# Designing a minibinder against a PEGA domain-containing protein

The target was a PEGA domain-containing protein from Polyangium, possibly a single domain of it.

Target sequence: MLRPLLASATLLSLLTLAGCDECGEIDCSCLQGGIVVTVVDATTKQPLVGAKVAIGNELCPSNGPDHVCNVPGGTYSVQVSATGYAAKTVSIVLPEPQGEGCCVCGDIVEQTVELTQMP

Starting binder sequence: SRKQLISARVPAPYENLTPIYEGMELFERIERELRRRGYPAELFIGANPLENGVEPEFVILVEV

The two are predicted to dock like this:
């Protein structure tokens, strides 16, 4: 006779929390994009902990071999270095954020960078 | 699924280390809460003590 719609209300709540349609609220969970770089040894393919990843003068935050550069859309010259390895610069394109209004969602670009040991 | 960043910087110069510790604690709580809710999340910490004046940055990469 009566159908339980409680699950529908819960699903609607989850959608509003994740949605960019509510620009008048502060629930813009997708405002940032960035570049994620994982640094590995070119020969062994093993992750390199302690590498440095930078854009201009800004050192990108790290978690082990993984680095995140919190930058707006654009084309970046990403500087990658590690002790005992030849430094490398790679060009990475971060697409401009998509959408309009107050909740503009940035993309995440992920790239593995291989470094070669110095002789 | 979609990956997103949550970030904050601690402005330089600092009068003391309290804002850095408070920022780290806050971001660790956010990471933990996101993981408890089932979102894969990673905390990235950026500070280079050899480069004075660099603003510490906390970044969470989360998959929603």

All structures and binding effects described here were predicted by computation, and none was measured experimentally.

## The strands facing the target

Trial 1 changed the binder's glutamine 4 to isoleucine in the first strand, where the glutamine had only grazed target Cys30. Predicted affinity was far higher, and this design became the baseline for subsequent edits. Ile4 brushed target Ser29 and Ile108, while binder Arg2 lost its salt bridge to target Asp107 and binder Lys3 its packing against Ile108. These contacts hardly explained the gain, but isoleucine favors strands and may have steadied this one.

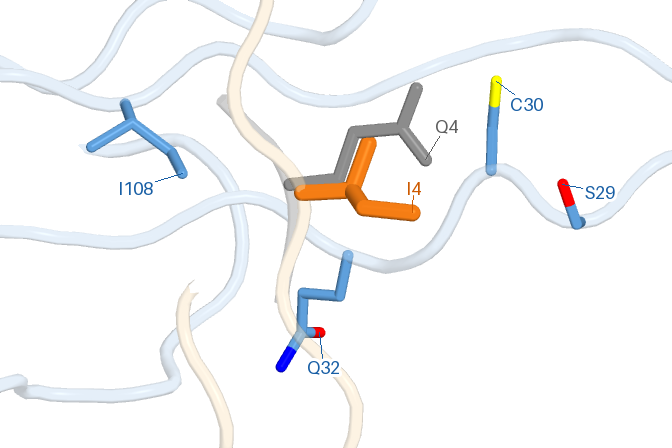
Glutamine 4 (gray) to isoleucine (orange), with target Ser29, Cys30, Gln32 and Ile108 in blue. Throughout, dashed lines are the polar contacts of just the one model drawn; the text goes by what most predictions agree on, which may be fewer bonds.

Trial 2 changed valine 59 to tryptophan in the binder's third strand, replacing a side chain that rested against target Pro61 and Val68. The edit was predicted to diminish binding greatly and was discarded. No reliable bound arrangement emerged, probably because the indole ring was too large for the space valine had filled.

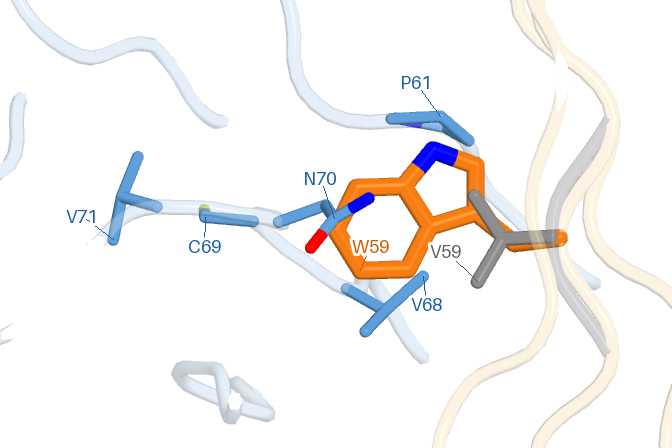
Valine 59 to tryptophan, overlaid on the earlier pose beside target Pro61, Val68 and Asn70.

Trial 3 combined leucine 43 to phenylalanine with phenylalanine 44 to asparagine in the second strand. The backbone of Leu43 had hydrogen-bonded to target Asn63, and Phe44 had lain across target Pro61, Ser62, Asn63, Asp66, His67 and Val68. Predicted affinity was much lower, so neither edit was kept. The binder could not be placed with confidence. Loss of the broad aromatic contact was a plausible cause, although the edits were not separated.

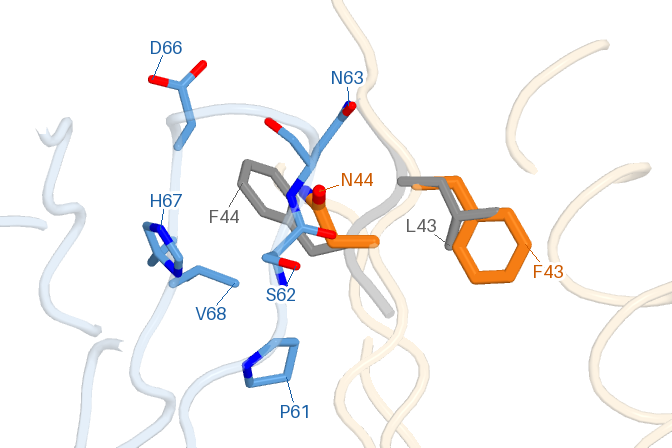
Leucine 43 to phenylalanine and phenylalanine 44 to asparagine, overlaid on the earlier pose near target Pro61, Asn63 and Val68.

Trial 4 changed the binder's isoleucine 4 to leucine, at the site of light contact with target Ser29 and Ile108. This was predicted to diminish binding, and isoleucine stayed. Leu4 grazed only Ile108, and the binder shifted, bringing its Arg37 against target Leu15. Since both side chains are hydrophobic and equal in size, the comparison suggested a role for isoleucine's beta branching, which leucine and glutamine both lack.

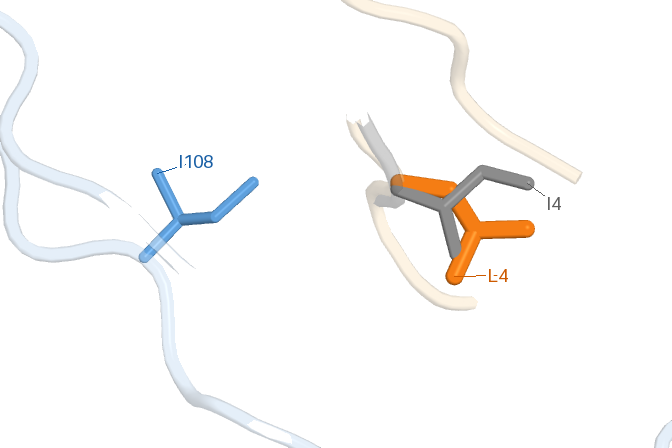
Isoleucine 4 to leucine beside target Ile108, with the old binder overlaid on the new pose.

Trial 5 paired leucine 5 to isoleucine with valine 59 to isoleucine. Binder Leu5 had contacted target Val68, Asn70 and Ile108, and Val59 had contacted target Pro61 and Val68. Predicted affinity was essentially unchanged, and the baseline stood. Ile5 lost the Asn70 contact, Ile59 kept both partners, and binder Arg37 met target Leu12. This hydrophobic patch apparently tolerated modest changes in aliphatic shape.

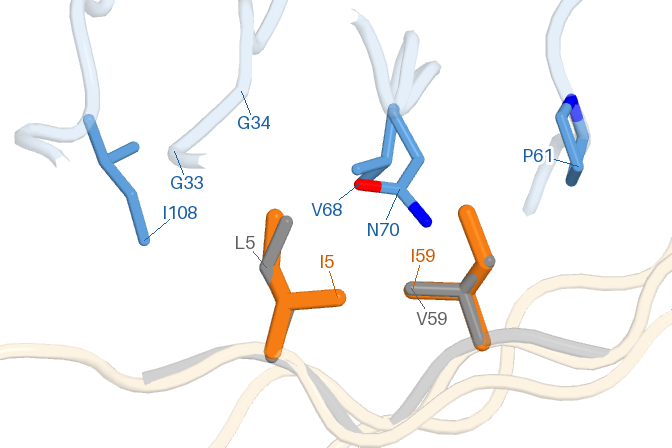
Leucine 5 to isoleucine and valine 59 to isoleucine, with target Pro61, Val68, Asn70 and Ile108.

## The second strand and the target around Asn63

Trial 6 changed glutamate 42 to lysine and isoleucine 45 to threonine. Binder Glu42 had sat near the like charge of target Asp66, while Ile45 had shared a backbone hydrogen bond with target Ser62. Together the edits left predicted binding about the same and were not adopted. In a shifted pose, Lys42 formed a salt bridge with Asp66 and leaned on target Asn63, and Thr45 preserved the backbone bond. Either the new charge pair added little, or the threonine offset it.

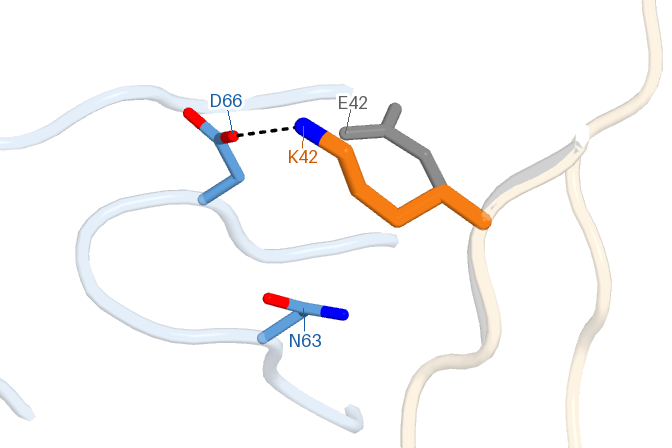
Glutamate 42 to lysine near target Asn63 and Asp66, with the old binder overlaid on the new pose.

Trial 7 made the single edit phenylalanine 44 to valine, removing the ring that spanned the target surface around Pro61, His67 and Val68. Predicted affinity fell far below the baseline, and Phe44 remained. The variant had no dependable pose, consistent with a short, branched side chain being a poor substitute for the flat ring.

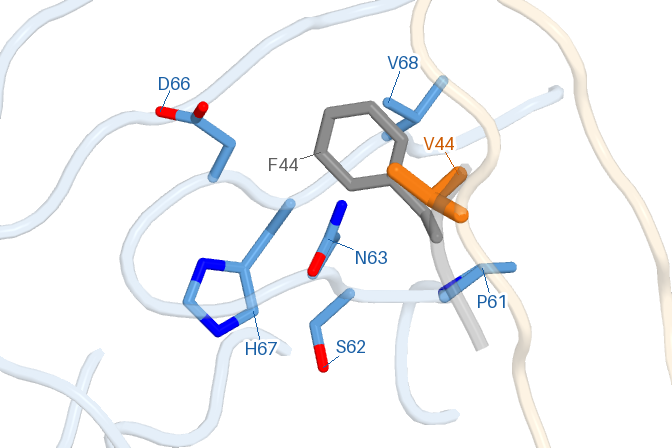
Phenylalanine 44 to valine, with target Pro61, Ser62, Asn63, Asp66, His67 and Val68.

Trial 8 changed leucine 43 to glutamine, at a binder residue whose backbone bonded to target Asn63. The edit was predicted to diminish binding sharply and was dropped. The resulting complex was too uncertain to interpret. Glutamine could have made the same backbone bond, so the leucine side chain may have supported the binder's own fold.

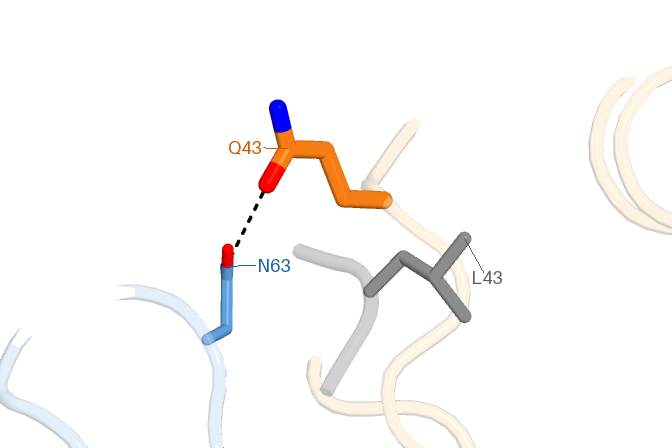
Leucine 43 to glutamine beside target Asn63.

Trial 9 changed the binder's glutamate 42 to arginine, again replacing the negative charge beside target Asp66. Predicted affinity was higher, and Arg42 entered the baseline. It formed a salt bridge with Asp66, and binder Asn48 gained packing against target Glu58. Turning repulsion into attraction probably helped. However, lysine had also made that bridge without a net gain, so either arginine's broader charged group mattered or the accompanying threonine had masked a benefit.

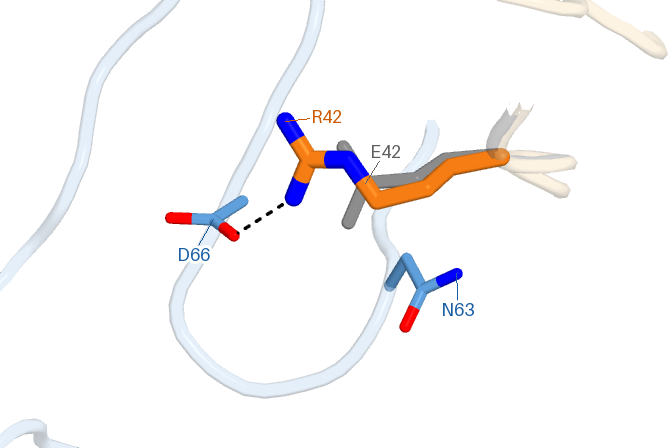
Glutamate 42 to arginine near target Asn63 and Asp66, with the old binder overlaid on the new pose.

Trial 10 combined arginine 37 to serine, in the binder's helix, with phenylalanine 44 to glutamine. Arg37 had hydrogen-bonded to the backbone of target Ser8, and Phe44 had covered the patch around target Pro61 and Val68. With predicted affinity far lower, both edits were set aside. No trustworthy pose was found. Removal of the ring fitted the earlier losses at position 44, though a contribution from the serine could not be excluded.

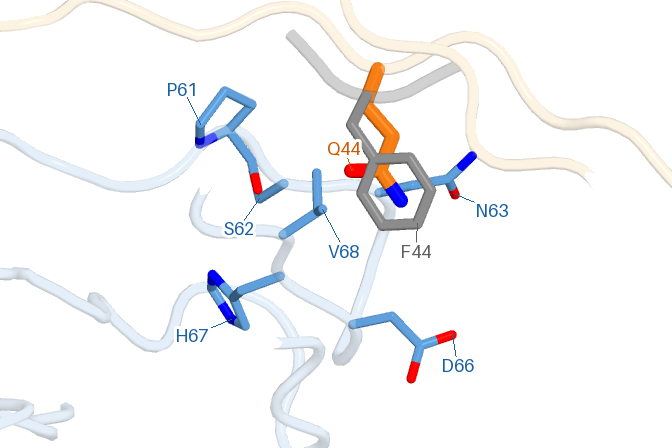
Phenylalanine 44 to glutamine, overlaid on the earlier pose near target Pro61, Asn63, His67 and Val68.

## The surface around target Pro61 and Asn70

Trial 11 changed proline 56 to phenylalanine and valine 59 to isoleucine in the binder's third strand. Pro56 had made no persistent target contact, whereas Val59 had touched target Pro61 and Val68. The pair was predicted to boost binding, and both edits were carried forward. Phe56 likewise had no persistent contact, and Ile59 kept the same partners, so the contacts offered no explanation. Proline lacks a backbone amide hydrogen, and replacing it may have made the strand more regular, but this trial alone could not assign credit.

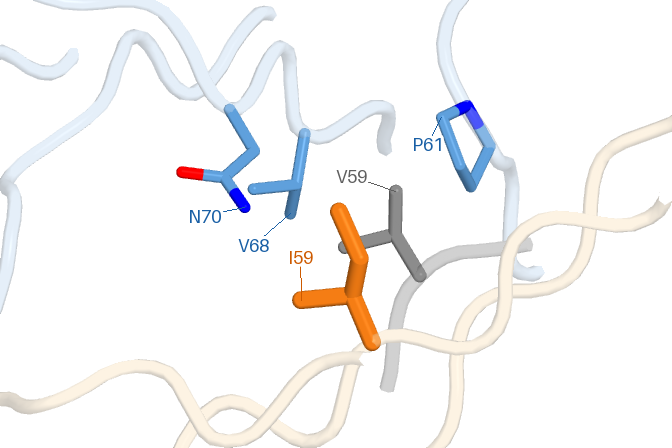
Valine 59 to isoleucine, with target Pro61, Val68 and Asn70.

Trial 12 changed phenylalanine 44 to alanine, trimming to a methyl group the side chain that covered target Pro61 to Asn63 and Asp66 to Val68. Predicted affinity was lower, and the edit was rejected. Ala44 still reached Pro61, Ser62 and Val68, but the pose moved. Binder Arg42 stopped packing against Asp66, and binder Arg2 gained a salt bridge with target Asp21. Reduced coverage probably caused the loss. Why it was milder than with valine was unclear, though the baseline had changed in between.

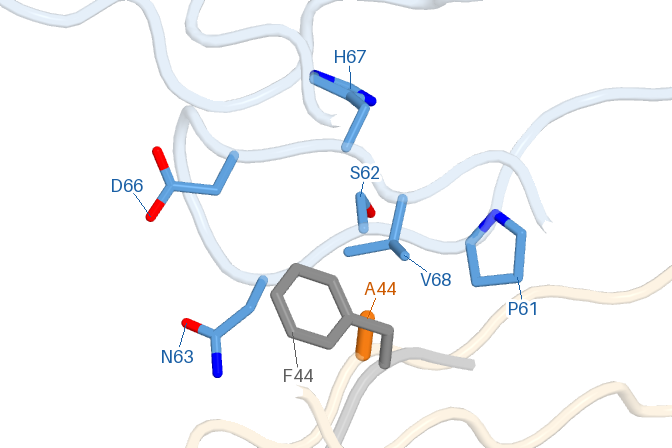
Phenylalanine 44 to alanine, with target Pro61, Ser62, Asn63, Asp66, His67 and Val68.

Trial 13 changed glycine 46 to leucine, where the binder's second strand just skimmed target Pro61. This edit was predicted to diminish binding severely, so glycine was retained. Leu46 pressed against target Leu59 and Pro61 in a shifted pose. Binder Lys3 and Leu61 gained packing against target Ile108, but binder Asn48 lost both its contact with target Glu58 and its hydrogen bond to the Leu59 backbone. The added bulk seemed to prevent a close approach, despite creating contacts of its own.

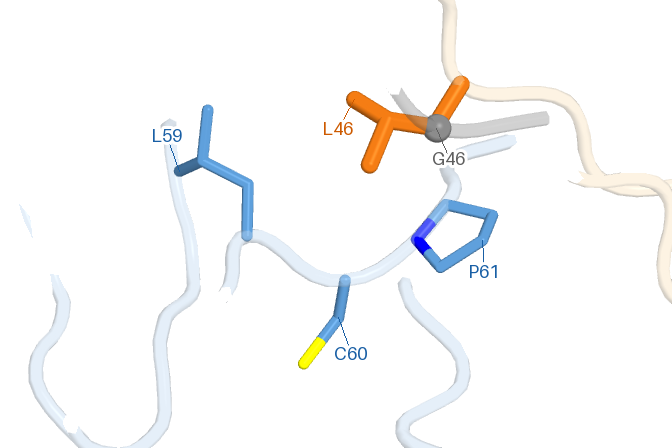
Glycine 46 to leucine beside target Leu59, Cys60 and Pro61.

Trial 14 changed the binder's isoleucine 45 to tyrosine, at the backbone hydrogen bond to target Ser62. Predicted affinity held level, and Ile45 stayed. Tyr45 made the same bond, as threonine had, suggesting that this position worked mainly through its backbone.

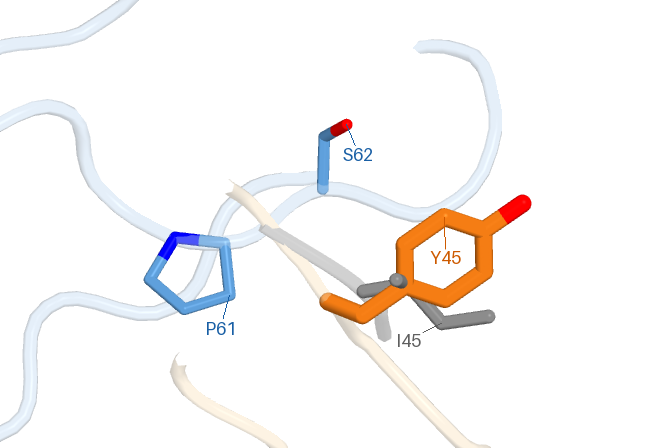
Isoleucine 45 to tyrosine beside target Pro61 and Ser62.

Trial 15 changed serine 7 to glutamine in the first strand, where the serine had hydrogen-bonded to target Asn70. No appreciable change in binding was predicted, and the baseline was kept. Gln7 packed against Asn70 instead, while binder Glu57 came near the like charge of target Glu58. One modest interaction may simply have replaced another.

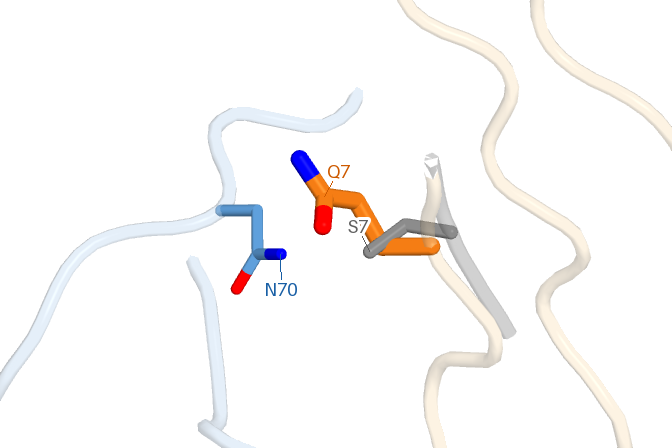
Serine 7 to glutamine beside target Asn70.

## The helix and the third strand

Trial 16 changed isoleucine 30 to leucine, at a position in the binder's helix without sustained target contact. Predicted affinity was similar, and the edit was not taken up. Leu30 found no regular partner on the target either, and the helix presumably accommodated both isomers.

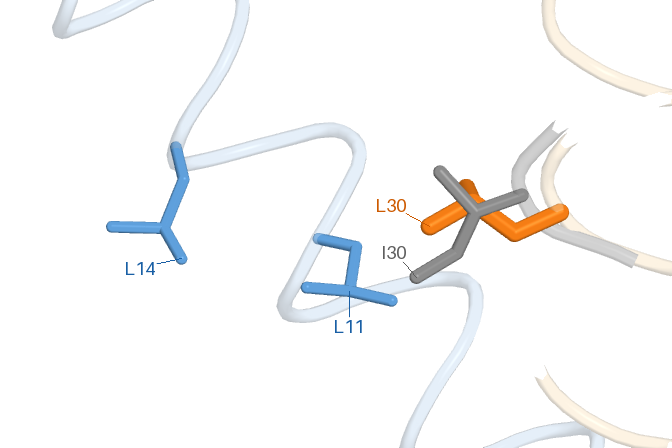
Isoleucine 30 to leucine, with target Leu11 and Leu14.

Trial 17 changed arginine 29 to lysine, another helix residue lacking a consistent target partner. The edit was predicted neither to boost nor to diminish binding, so Arg29 remained. Lys29 also made no lasting contact and preserved the positive charge, which probably explained the neutral result.

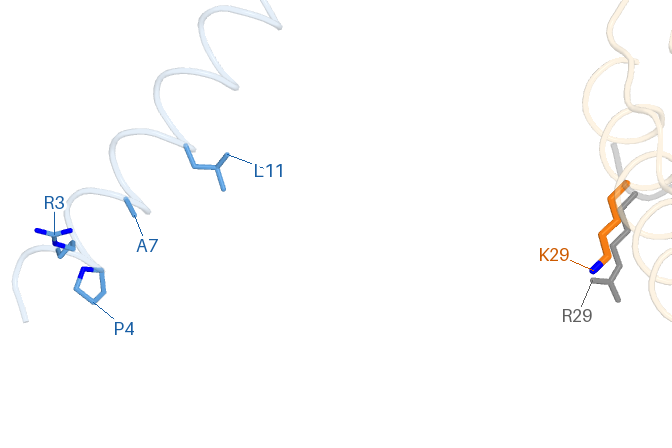
Arginine 29 to lysine, with target Arg3, Pro4, Ala7 and Leu11.

Trial 18 changed the binder's isoleucine 59 to valine, reversing an earlier edit at the contact with target Pro61 and Val68. Predicted affinity stayed about the same, and the baseline kept Ile59. Valine touched the same residues. Because Phe56 was still present, this comparison pointed to proline 56 to phenylalanine as the source of the gain in trial 11.

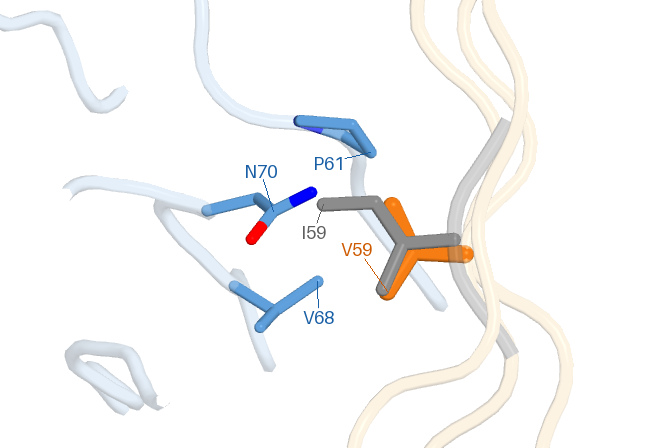
Isoleucine 59 to valine, with target Pro61, Val68 and Asn70.

## The interface as a whole

The best design was the one from trial 11, carrying glutamine 4 to isoleucine, glutamate 42 to arginine, proline 56 to phenylalanine and valine 59 to isoleucine. Its predicted affinity was far higher than that of the starting binder, and its interface was modelled with confidence.

Final binder sequence: SRKILISARVPAPYENLTPIYEGMELFERIERELRRRGYPARLFIGANPLENGVEFEFIILVEV

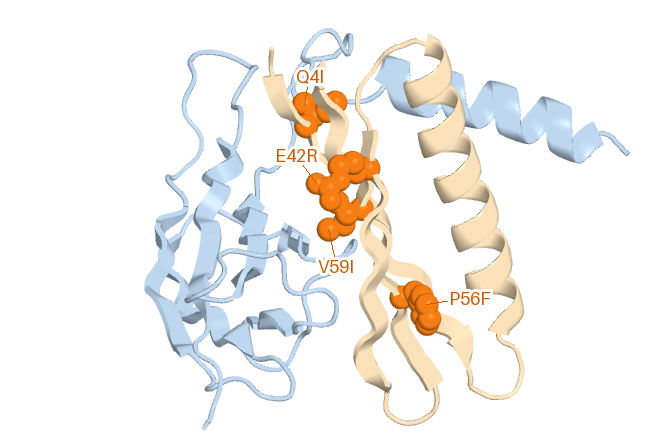
The final complex, with the target in pale blue, the binder in pale orange and the side chains that differ from the start as orange spheres.

The predictions favored a binder that covered target Pro61, Val68 and Ile108 with hydrophobic side chains: phenylalanine at 44, valine or isoleucine at 59, and leucine or a similar residue at 5. Backbone hydrogen bonds from binder positions 43 and 45 reached target Asn63 and Ser62, and position 45 tolerated varied side chains. Around this center, binder Arg42, Arg9 and Lys3 paired with target Asp66, Glu58 and Glu110, respectively, although only position 42 was varied. Binder Ser7 and Asn48 added hydrogen bonds.

The predictions also favored residues that probably shaped the strands, namely beta-branched Ile4, hydrophobic Leu43 and phenylalanine in place of Pro56. The changes to avoid were a smaller or polar replacement for Phe44, glutamine at 43, a ring as large as tryptophan at 59, and bulk at Gly46, where the binder passed close to the target.